The target is a low-complexity protein from Deltaproteobacteria, possibly a single domain of it.

Target sequence: MAELNKDKFEEMVRNGEITPNVSLNGLDLRESNLRSAFLVGANMSGSKLQNSNLACANLESADLEGADLRGCNLSYTSFRNANLKNANLKKAYFEYTDFRGANLQGTNFEDTSGQKIV

Starting nanobody (VHH), numbered sequentially rather than by an antibody scheme: QVQLVESGGGLVQPRGSLRLSCAASGFDVGDYIVSWYRQAPGKEREMVSTIIVSTGNTNYSDSVKGRFTISRDNAKNTVYLHMNSLKPEDTAVYYCNANTEDGTPWGQGTQVTVSS

Co-folded model of the target and the binder:
């Protein structure tokens, strides 16, 4: 893991500097504010995202295999065609969260809340 | 007053089949993610299968893939776990749960015992 960290990544999100297919494997993003982030095609496998705000984020086609999303706010988040294999979504909040086409093999939905899944 | 009630467990021979039922009251399963879990004595509760009821998108743990099938009957407000080719290691209490707005209380579960 080179020089990218949580604060720098959040700054890039706010400034619209994230390009498709960004590589973030294993990055520690716990408790980050990623609301409305553009993360299409992002490589986030194994990332630590516990208790982060991903409301309205676009994670279409992102690789989140084995990612830890416990306690995340996923309201209006798009996971269309994303890879969530073995991802941990325990205690995550959903509202109009879009899972169409997502790979959910082994995904943990225990103790999640919300409604109106697309 | 949201509730899920598990039923259909029992004693079965190896390679036998069972159908478990998860009947919902106080909410419509069609709006939610419903999952089956199991817990064997001395082990952590583990995910077995999940359905996003609105889309029919399903998933299974590796230990049951190809042997178990999750399905729903929206008219009966019920989700099913069809278990085939049962093995002694499938012996556990089975629970279902859903991601309702305030969370769904865990029920008492239904015991599945596969004889050795």
């Amino acid at each position: 893991m080179a020089e990218l960290n949580k604060d720098k990544f959040e700054e890039m999100v706010r400034n619209g500097e994230i390009t498709p297919n960004v590589s973030l494997n294993g990055l520690d993003l716990r408790e980050s504010n990623l609301r409305s982030a553009f993360l299409v095609g992002a490589n986030m496998s194994g990332s630590k995202l516990q208790n982060s705000n991903l409301a309205c984020a676009n994670l279409e086609s992102a690789d989140l295999e084995g990612a830890d999303l416990r306690g995340c706010n996923l309201s209006y988040t798009s996971f269309r065609n994303a890879n969530l294999k073995n991802a941990n979504l325990k205690k995550a909040y959903f509202e109009y969260t879009d899972f169409r086409g997502a790979n959910l093999q082994g995904t943990n939905f225990e103790d999640t809340s919300g409604q109106k899944i697309v | 007053q949201v509730q899920l009630v598990e039923s259909g467990g029992g004693l079965v021979q190896p390679r036998g089949s069972l159908r478990l039922s998860c009947a919902a009251s106080g909410f419509d399963v069609g709006d939610y993610i419903v999952s089956w879990y199991r817990q064997a004595p001395g082990k952590e509760r583990e995910m077995v299968s999940t359905i996003i009821v609105s889309t029919g998108n399903t998933n299974y743990s590796d230990s049951v893939k190809g042997r178990f099938t999750i399905s729903r009957d929206n008219a009966k407000n019920t989700v099913y776990l069809h278990m085939n080719s049962l093995k002694p290691e499938d012996t556990a209490v089975y629970y279902c749960n859903a991601n309702t707005e305030d969370g769904t209380p865990w029920g008492q579960g239904t015991q599945v015992t596969v004889s050795s």

All structures and binding effects described here are computed predictions, and none has been measured.

## Variant 1: N57V

How does predicted binding shift, if at all, when the starting nanobody takes N57V?

Result: It stays about the same. The replacement trades a polar amide in CDR2 for a small hydrophobic branch, but neither sequence settles into a reliable position on the target, so there are no contacts to compare. The starting design remains the current lead.

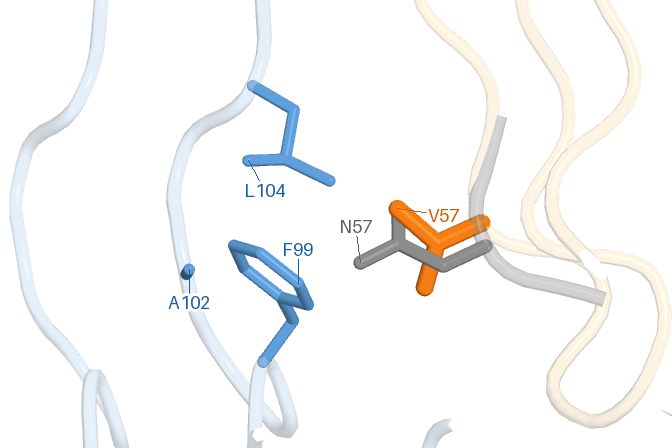
N57V near target F99, A102 and L104, with the old side chain gray, the new one orange and target residues blue. Each close-up shows one of several predicted models, with close polar atoms joined by dashes; a bond that most other predictions lack is treated as absent in the text.

## Variant 2: Y32P/N59D

Is Y32P/N59D expected to outperform the current lead in binding the target?

Result: No, it is predicted to underperform. Proline removes an aromatic ring from CDR1 and restricts the backbone, while aspartate adds a negative charge to CDR2. With no dependable structure for either complex, the cause stays open. Both replacements are dropped.

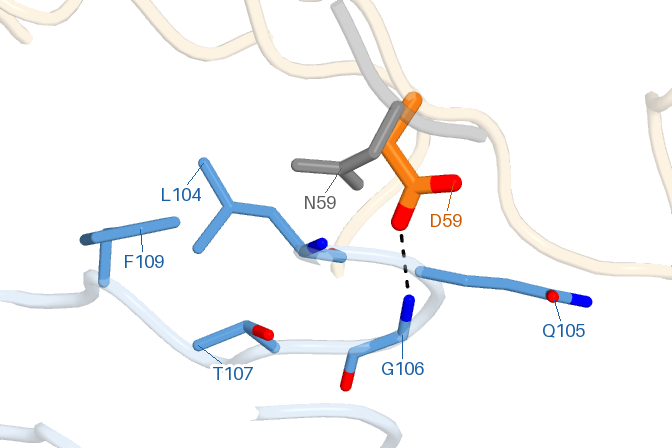
N59D with target L104, Q105, G106, T107 and F109.

## Variant 3: I33L/T104N

What happens to modelled binding if we go with I33L/T104N?

Result: It improves, and a credible complex appears. L33 in CDR1 rests against target F94, F109 and I117, a greasy cluster well suited to an aliphatic side chain. The binder's N104, in CDR3, makes no lasting contact. That makes L33 the tempting explanation, but the replacements arrive together and neither can take the credit alone. This variant becomes the current lead.

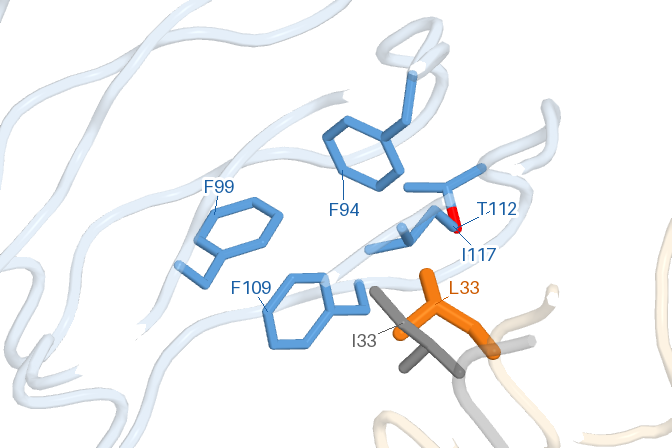
I33L with target F94, F99, F109, T112 and I117.

## Variant 4: L33I/N57I

Would L33I/N57I be a stronger or a weaker candidate for binding?

Result: Weaker, by prediction, and the binder's placement becomes uncertain again. In the current lead, L33 meets the hydrophobic cluster, while N57 hydrogen-bonds to the backbone of target F99 and lies against target L104. Isoleucine keeps position 33 hydrophobic but cannot supply that side-chain bond at 57. The missing amide is a plausible cause, though it is not isolated. Neither replacement is kept.

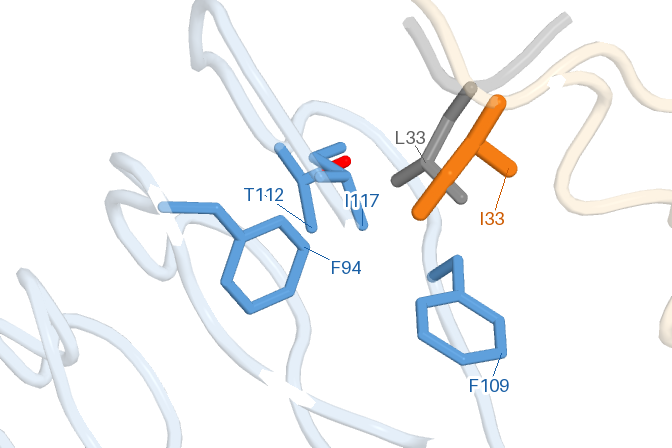
L33I with target F94, F109, T112 and I117.

## Variant 5: N99W/E101A

Does N99W/E101A give better predicted affinity than the current lead has?

Result: No, far poorer, with no trustworthy bound structure. Both positions are in CDR3, where N99 sits against target S113 and E101 only grazes target Q115. Alanine gives up little visible contact, so suspicion falls on fitting a bulky tryptophan beside the target's loop, although the pair cannot be separated. The current lead stands.

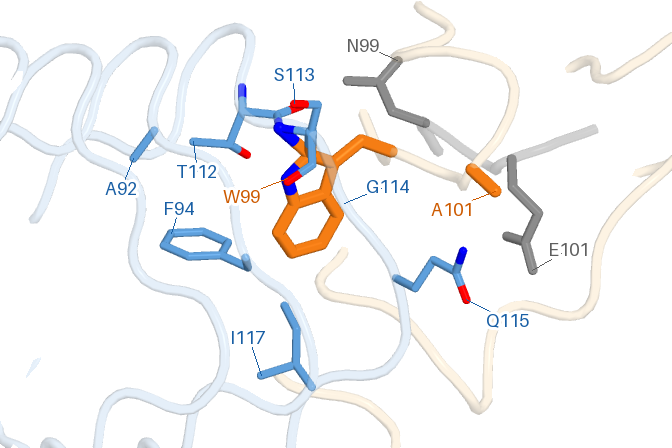
N99W/E101A with target F94, T112, S113, G114 and Q115.

## Variant 6: E101D

Would ordering E101D be expected to give a better binder?

Result: Yes, a better one by prediction. Where glutamate merely brushed target Q115, aspartate hydrogen-bonds to the backbone of target G114. The binder's N99 also gains a backbone-to-backbone hydrogen bond with that glycine. The charge is unchanged, so the benefit probably comes from reach: a side chain one carbon shorter may let CDR3 settle closer to the target's main chain. This single replacement makes the new current lead.

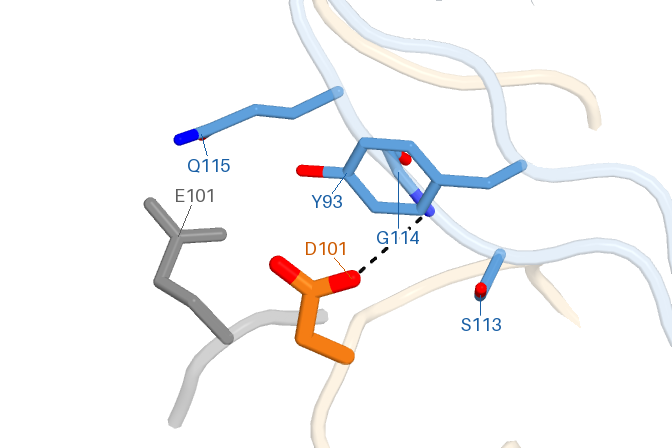
E101D with target Y93, S113, G114 and Q115.

## Variant 7: Y32R/N57K/T100M

How does computed binding shift, if at all, with Y32R/N57K/T100M?

Result: It shifts sharply downward, and no reliable complex remains. In the current lead, Y32 lies against target G114 and Q115, N57 bonds to the backbone of target A102 while touching target L104, and T100 skims target S113 and G114. Long, flexible side chains may fit these sites less well than a flat ring and a short amide do. With every CDR altered, the blame cannot be assigned, and all are discarded.

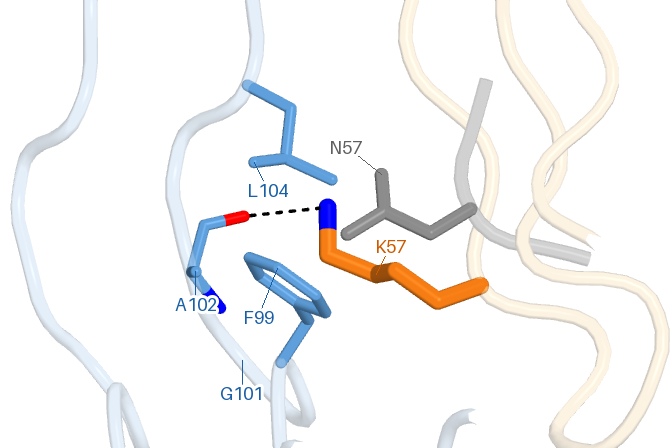
N57K with target F99, G101, A102 and L104.

## Variant 8: N99L/D101Y

Is it fair to say that N99L/D101Y outperforms the current lead in modelled binding?

Result: No, it underperforms badly and cannot be placed with confidence. The replacements remove N99, which nestles against target T112 and S113, and D101, whose side chain bonds to the backbone of target G114. Larger, more hydrophobic residues probably suit this polar turn poorly, and could also displace the main-chain bond between position 99 and that glycine. Neither is carried forward.

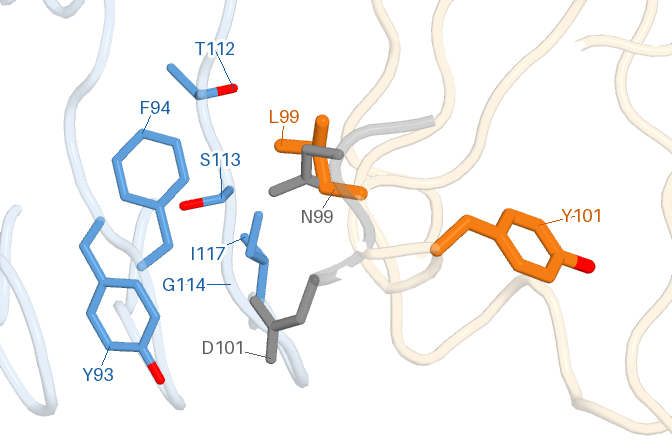
N99L/D101Y with target Y93, F94, T112, S113, G114 and I117.

## Variant 9: G30E/T55S

What happens to predicted binding with G30E/T55S?

Result: It improves. Position 30 in CDR1 has no persistent target contact as either glycine or glutamate. In CDR2, T55 presses on target R100 and V118, whereas serine, lacking the methyl group, only just reaches them. The contacts do not explain the gain. Both replacements enter the current lead.

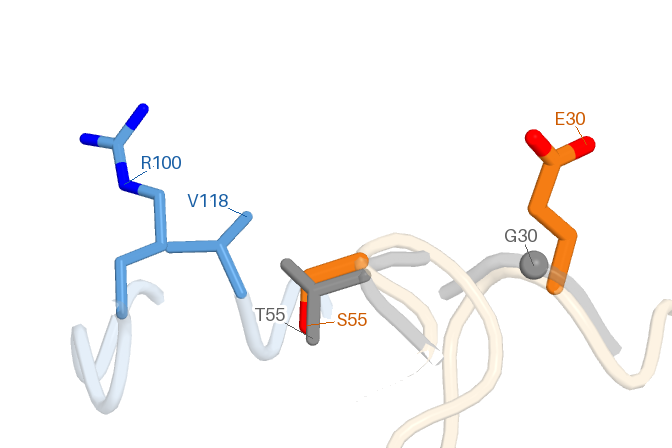
G30E/T55S with target R100 and V118.

## Variant 10: Y32H/T50V

Is Y32H/T50V a stronger or a weaker candidate for binding the target?

Result: Weaker, the prediction suggests. Histidine keeps the contact with target Q115 but replaces tyrosine's packing on target G114 with a hydrogen bond to its backbone. Valine at CDR2 position 50 touches target F109 just as threonine does. The broad tyrosine ring may be worth more than the new bond, though the loss of threonine's hydroxyl could also matter. The current lead is unchanged.

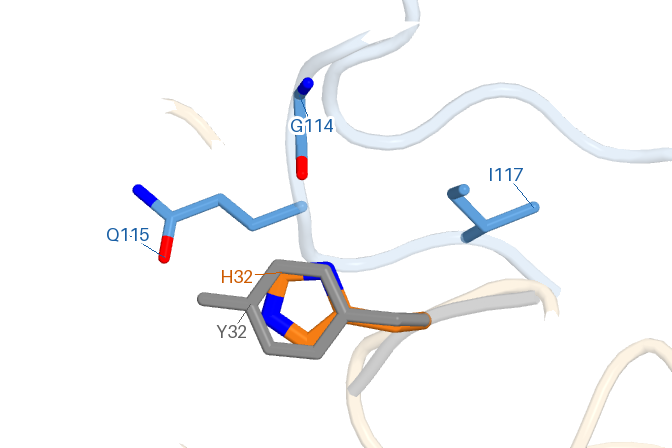
Y32H with target G114, Q115 and I117.

## Variant 11: S54R/N59D/N99Y

Does S54R/N59D/N99Y raise predicted affinity above that of the current lead?

Result: No, it is much poorer, and the complex is no longer well defined. Previously, S54 bonded to the backbone of target I117, N59 to the backbones of target L104 and T107, and N99 fitted against target T112. Aspartate lacks asparagine's hydrogen-bond donor, and tyrosine again puts bulk at 99. Either could account for the loss, so this says little about arginine at 54. The set is dropped.

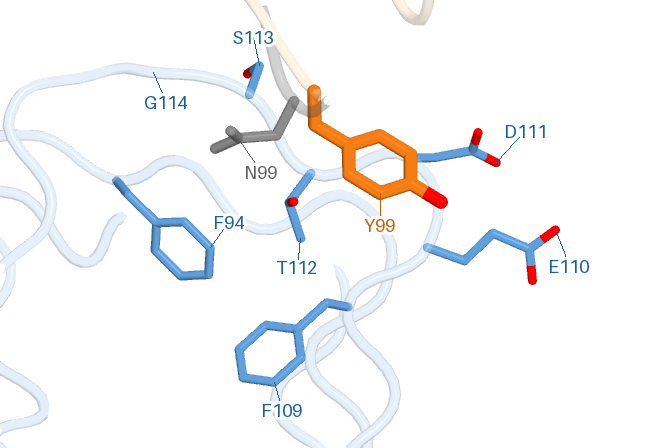
N99Y with target F94, F109, T112, S113 and G114.

## Variant 12: S55T/N57G

Would ordering S55T/N57G give a better predicted binder than the current lead?

Result: No, a worse one. Threonine restores firmer contact with target V118, but glycine has no side chain to replace N57's bond to the backbone of target F99 or its packing on target L104. That loss is the likelier cause, although threonine at 55 also belonged to the weaker design in the earlier comparison. S55 and N57 stay.

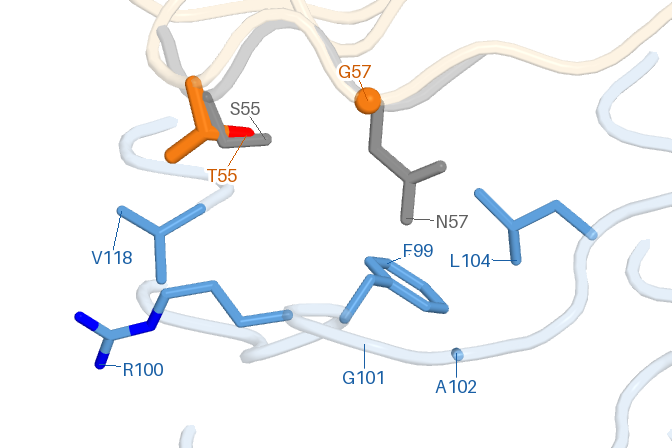
S55T/N57G with target F99, R100, A102, L104 and V118.

## Variant 13: I52L/N59S

Which way does modelled binding move, if at all, with I52L/N59S?

Result: It moves steeply downward. I52 in CDR2 spans target F99, L104, I117 and V118, while leucine, branching farther from the backbone, reaches only F99 and L104. S59 still bonds to the backbone of target L104 but exchanges target T107 for G106.

Elsewhere, the binder's S54 loses its bond to target I117, and N57 leaves target L104. New framework contacts, from Y37 to target E110 and M47 to target G106, do not compensate. The pattern suggests that the binder has shifted away from the target's C-terminal end. Neither replacement is kept.

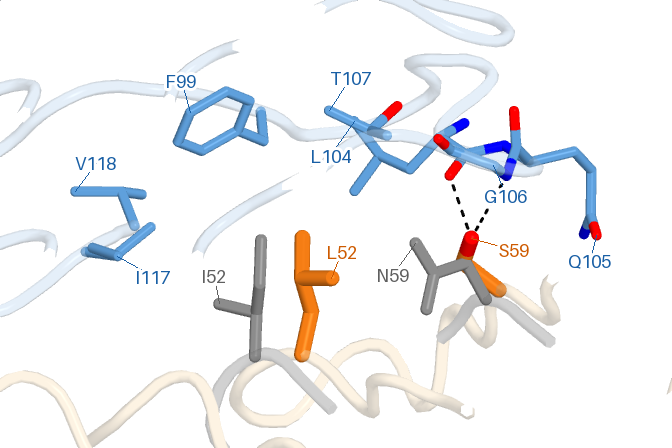
I52L/N59S with target F99, L104, G106, T107, I117 and V118.

## Variant 14: D28T/L33I/S54R

Is D28T/L33I/S54R predicted to outperform the current lead?

Result: Yes, it does better. Position 28 in CDR1 stays clear of the target, and I33 meets target F94, F109 and I117 just as leucine did, so that cluster accepts either isomer. R54 gives up serine's bond to the backbone of target I117 and lies along target V118, which may suit its long aliphatic stem. It also brings a positive charge near target K116, normally a drawback. The contacts give no clear account of the gain, and all three replacements pass into the current lead.

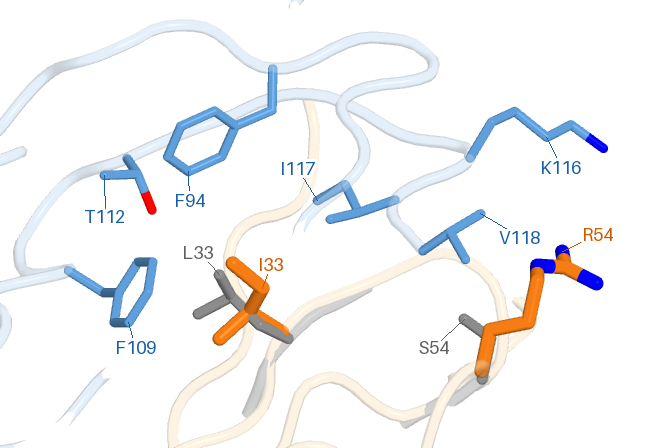
L33I/S54R with target F94, F109, K116, I117 and V118.

## Variant 15: R54V/N59V

What happens to computed binding if we choose R54V/N59V?

Result: It gets much weaker. V54 removes the charge near target K116, but it loses target V118 and hardly reaches target I117. V59 touches target L104 and Q105, yet cannot make asparagine's hydrogen bond to the L104 backbone. The binder's N57 also slips off target L104, while Y37 picks up target E110. Hydrophobic contact seems a poor substitute for the bond at 59, though the shorter residue at 54 may contribute. Both are dropped.

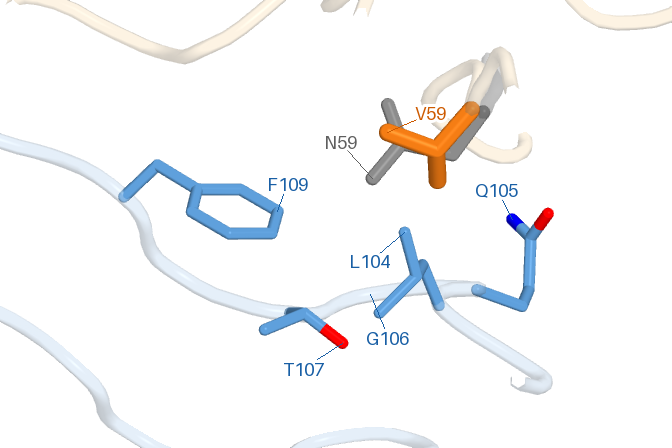
N59V with target L104, Q105, G106, T107 and F109.

## Variant 16: N59F/N99L

Would N59F/N99L make a stronger or a weaker candidate?

Result: Far weaker, it is predicted, with no convincing bound arrangement. N59 normally bonds to the backbone of target L104, and N99 sits against target T112 and S113 with its main chain bonded to target G114. Hydrophobic replacements probably disturb these polar sites in CDR2 and CDR3, in unknown proportions. The current lead keeps both asparagines.

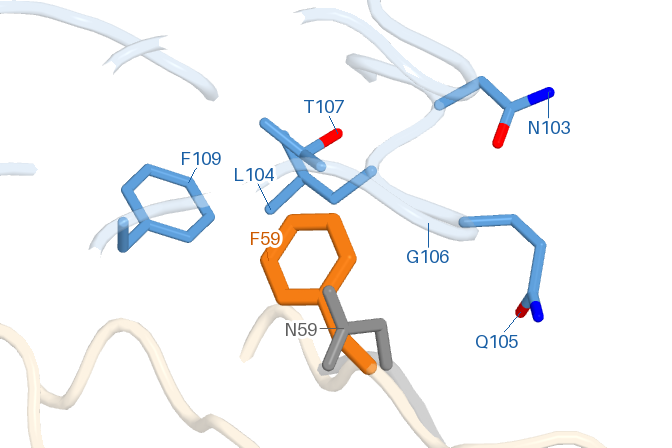
N59F, with the variant laid onto the earlier design's pose, beside target N103, L104, Q105, T107 and F109.

## Variant 17: Y32K/N104Y

Does Y32K/N104Y give the binder better modelled affinity?

Result: No, poorer. Lysine bonds to the backbone of target G114 but abandons tyrosine's packing on target G114 and Q115. The binder's position 104 touches target D111 with either side chain.

Nearby, D31 loses its salt bridge to target K116, D101 stops packing on target G114, and N99 bonds to that glycine through its side chain instead of its backbone. A new bond from binder D62 to target Q105 is not enough. As with histidine, giving up the tyrosine's packing is a plausible cost. The variant is set aside.

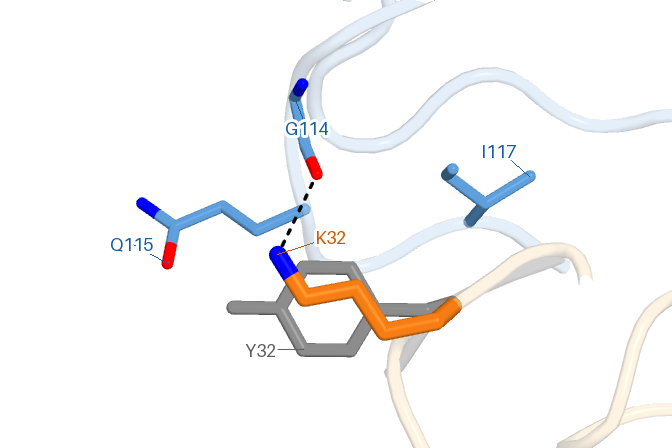
Y32K with target G114, Q115 and I117.

## Variant 18: D31G/R54L/D101N

Would ordering D31G/R54L/D101N be expected to yield a better binder?

Result: No, a worse one by prediction. G31 in CDR1 preserves the main-chain bonds with target K116 and I117 but loses aspartate's packing and salt bridge with K116. L54 still touches target V118, now without the repelling charge, and N101 keeps aspartate's contacts with target G114. Binder D62 again bonds to target Q105. The missing acid at 31 is the most visible loss and thus the likeliest cause. The current lead stands.

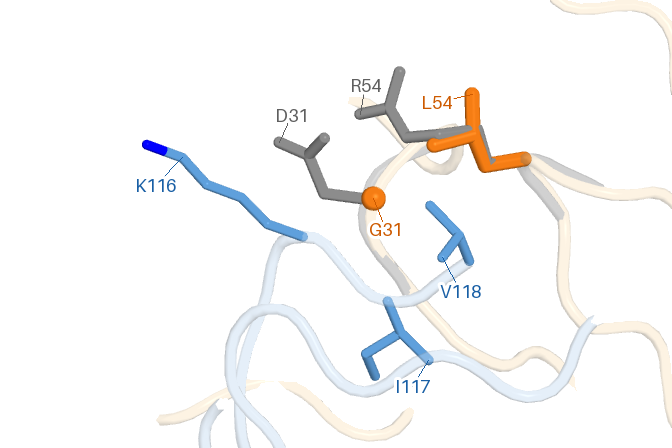
D31G/R54L with target K116, I117 and V118.

## Variant 19: D31F/N99R/D101S

How does predicted binding shift, if at all, with D31F/N99R/D101S?

Result: It shifts far downward. F31 still packs on target K116 and bonds to its backbone, but the salt bridge and the main-chain bond to target I117 disappear. R99 retains target T112 while losing target S113 and G114. S101 bonds to that glycine through its backbone rather than its side chain, and binder T50 loses target F109. The interface appears to loosen in several places at once, and none of the replacements is kept.

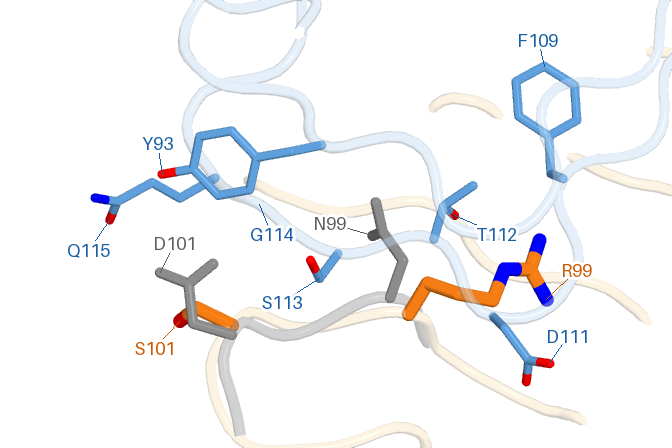
N99R/D101S with target F109, T112, S113, G114 and Q115.

## What the predictions favor

The best design overall is variant 14: QVQLVESGGGLVQPRGSLRLSCAASGFTVEDYIVSWYRQAPGKEREMVSTIIVRSGNTNYSDSVKGRFTISRDNAKNTVYLHMNSLKPEDTAVYYCNANTDDGNPWGQGTQVTVSS

It differs from the start by D28T/G30E/S54R/T55S/E101D/T104N, with position 33 back at isoleucine. Its predicted binding is far better than the starting nanobody's, though the modelled interface carries only moderate confidence.

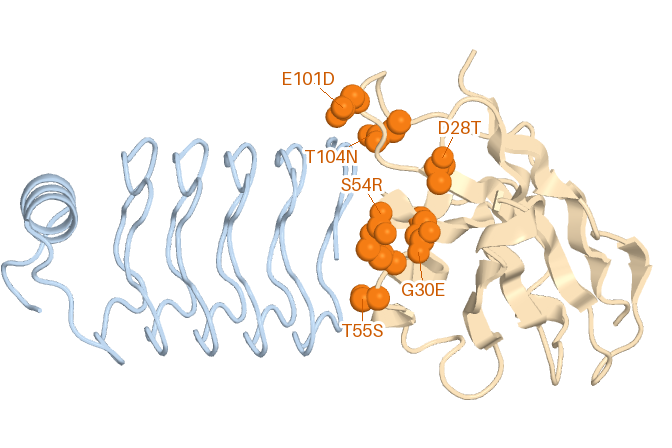
The whole final complex, with the target pale blue, the binder pale orange and side chains that differ from the start as orange spheres.

The predictions favor a binder that covers the hydrophobic side chains of the target's C-terminal loops and hydrogen-bonds to their exposed backbone. Isoleucine or leucine at 33 suits target F94, F109 and I117, with T50 also touching F109. Isoleucine at 52 spans target F99, L104, I117 and V118, and R54 and S55 add contact with V118.

Around that core, the models favor short polar side chains. N57 and N59 bond to the target backbone from F99 to L104, while N99 and D101 hold the turn at target G114. Aspartate over glutamate at 101 is the only gain traced to a single replacement. In CDR1, the predictions favor an acid at 31 to pair with target K116 and tyrosine at 32 to cover target G114 and Q115.

Because most replacements come in groups, the warnings are inferences. Avoid larger or more hydrophobic residues at 99, removing the amide at 57 or 59, losing the acid at 31, and trading the tyrosine's packing at 32 for a polar bond.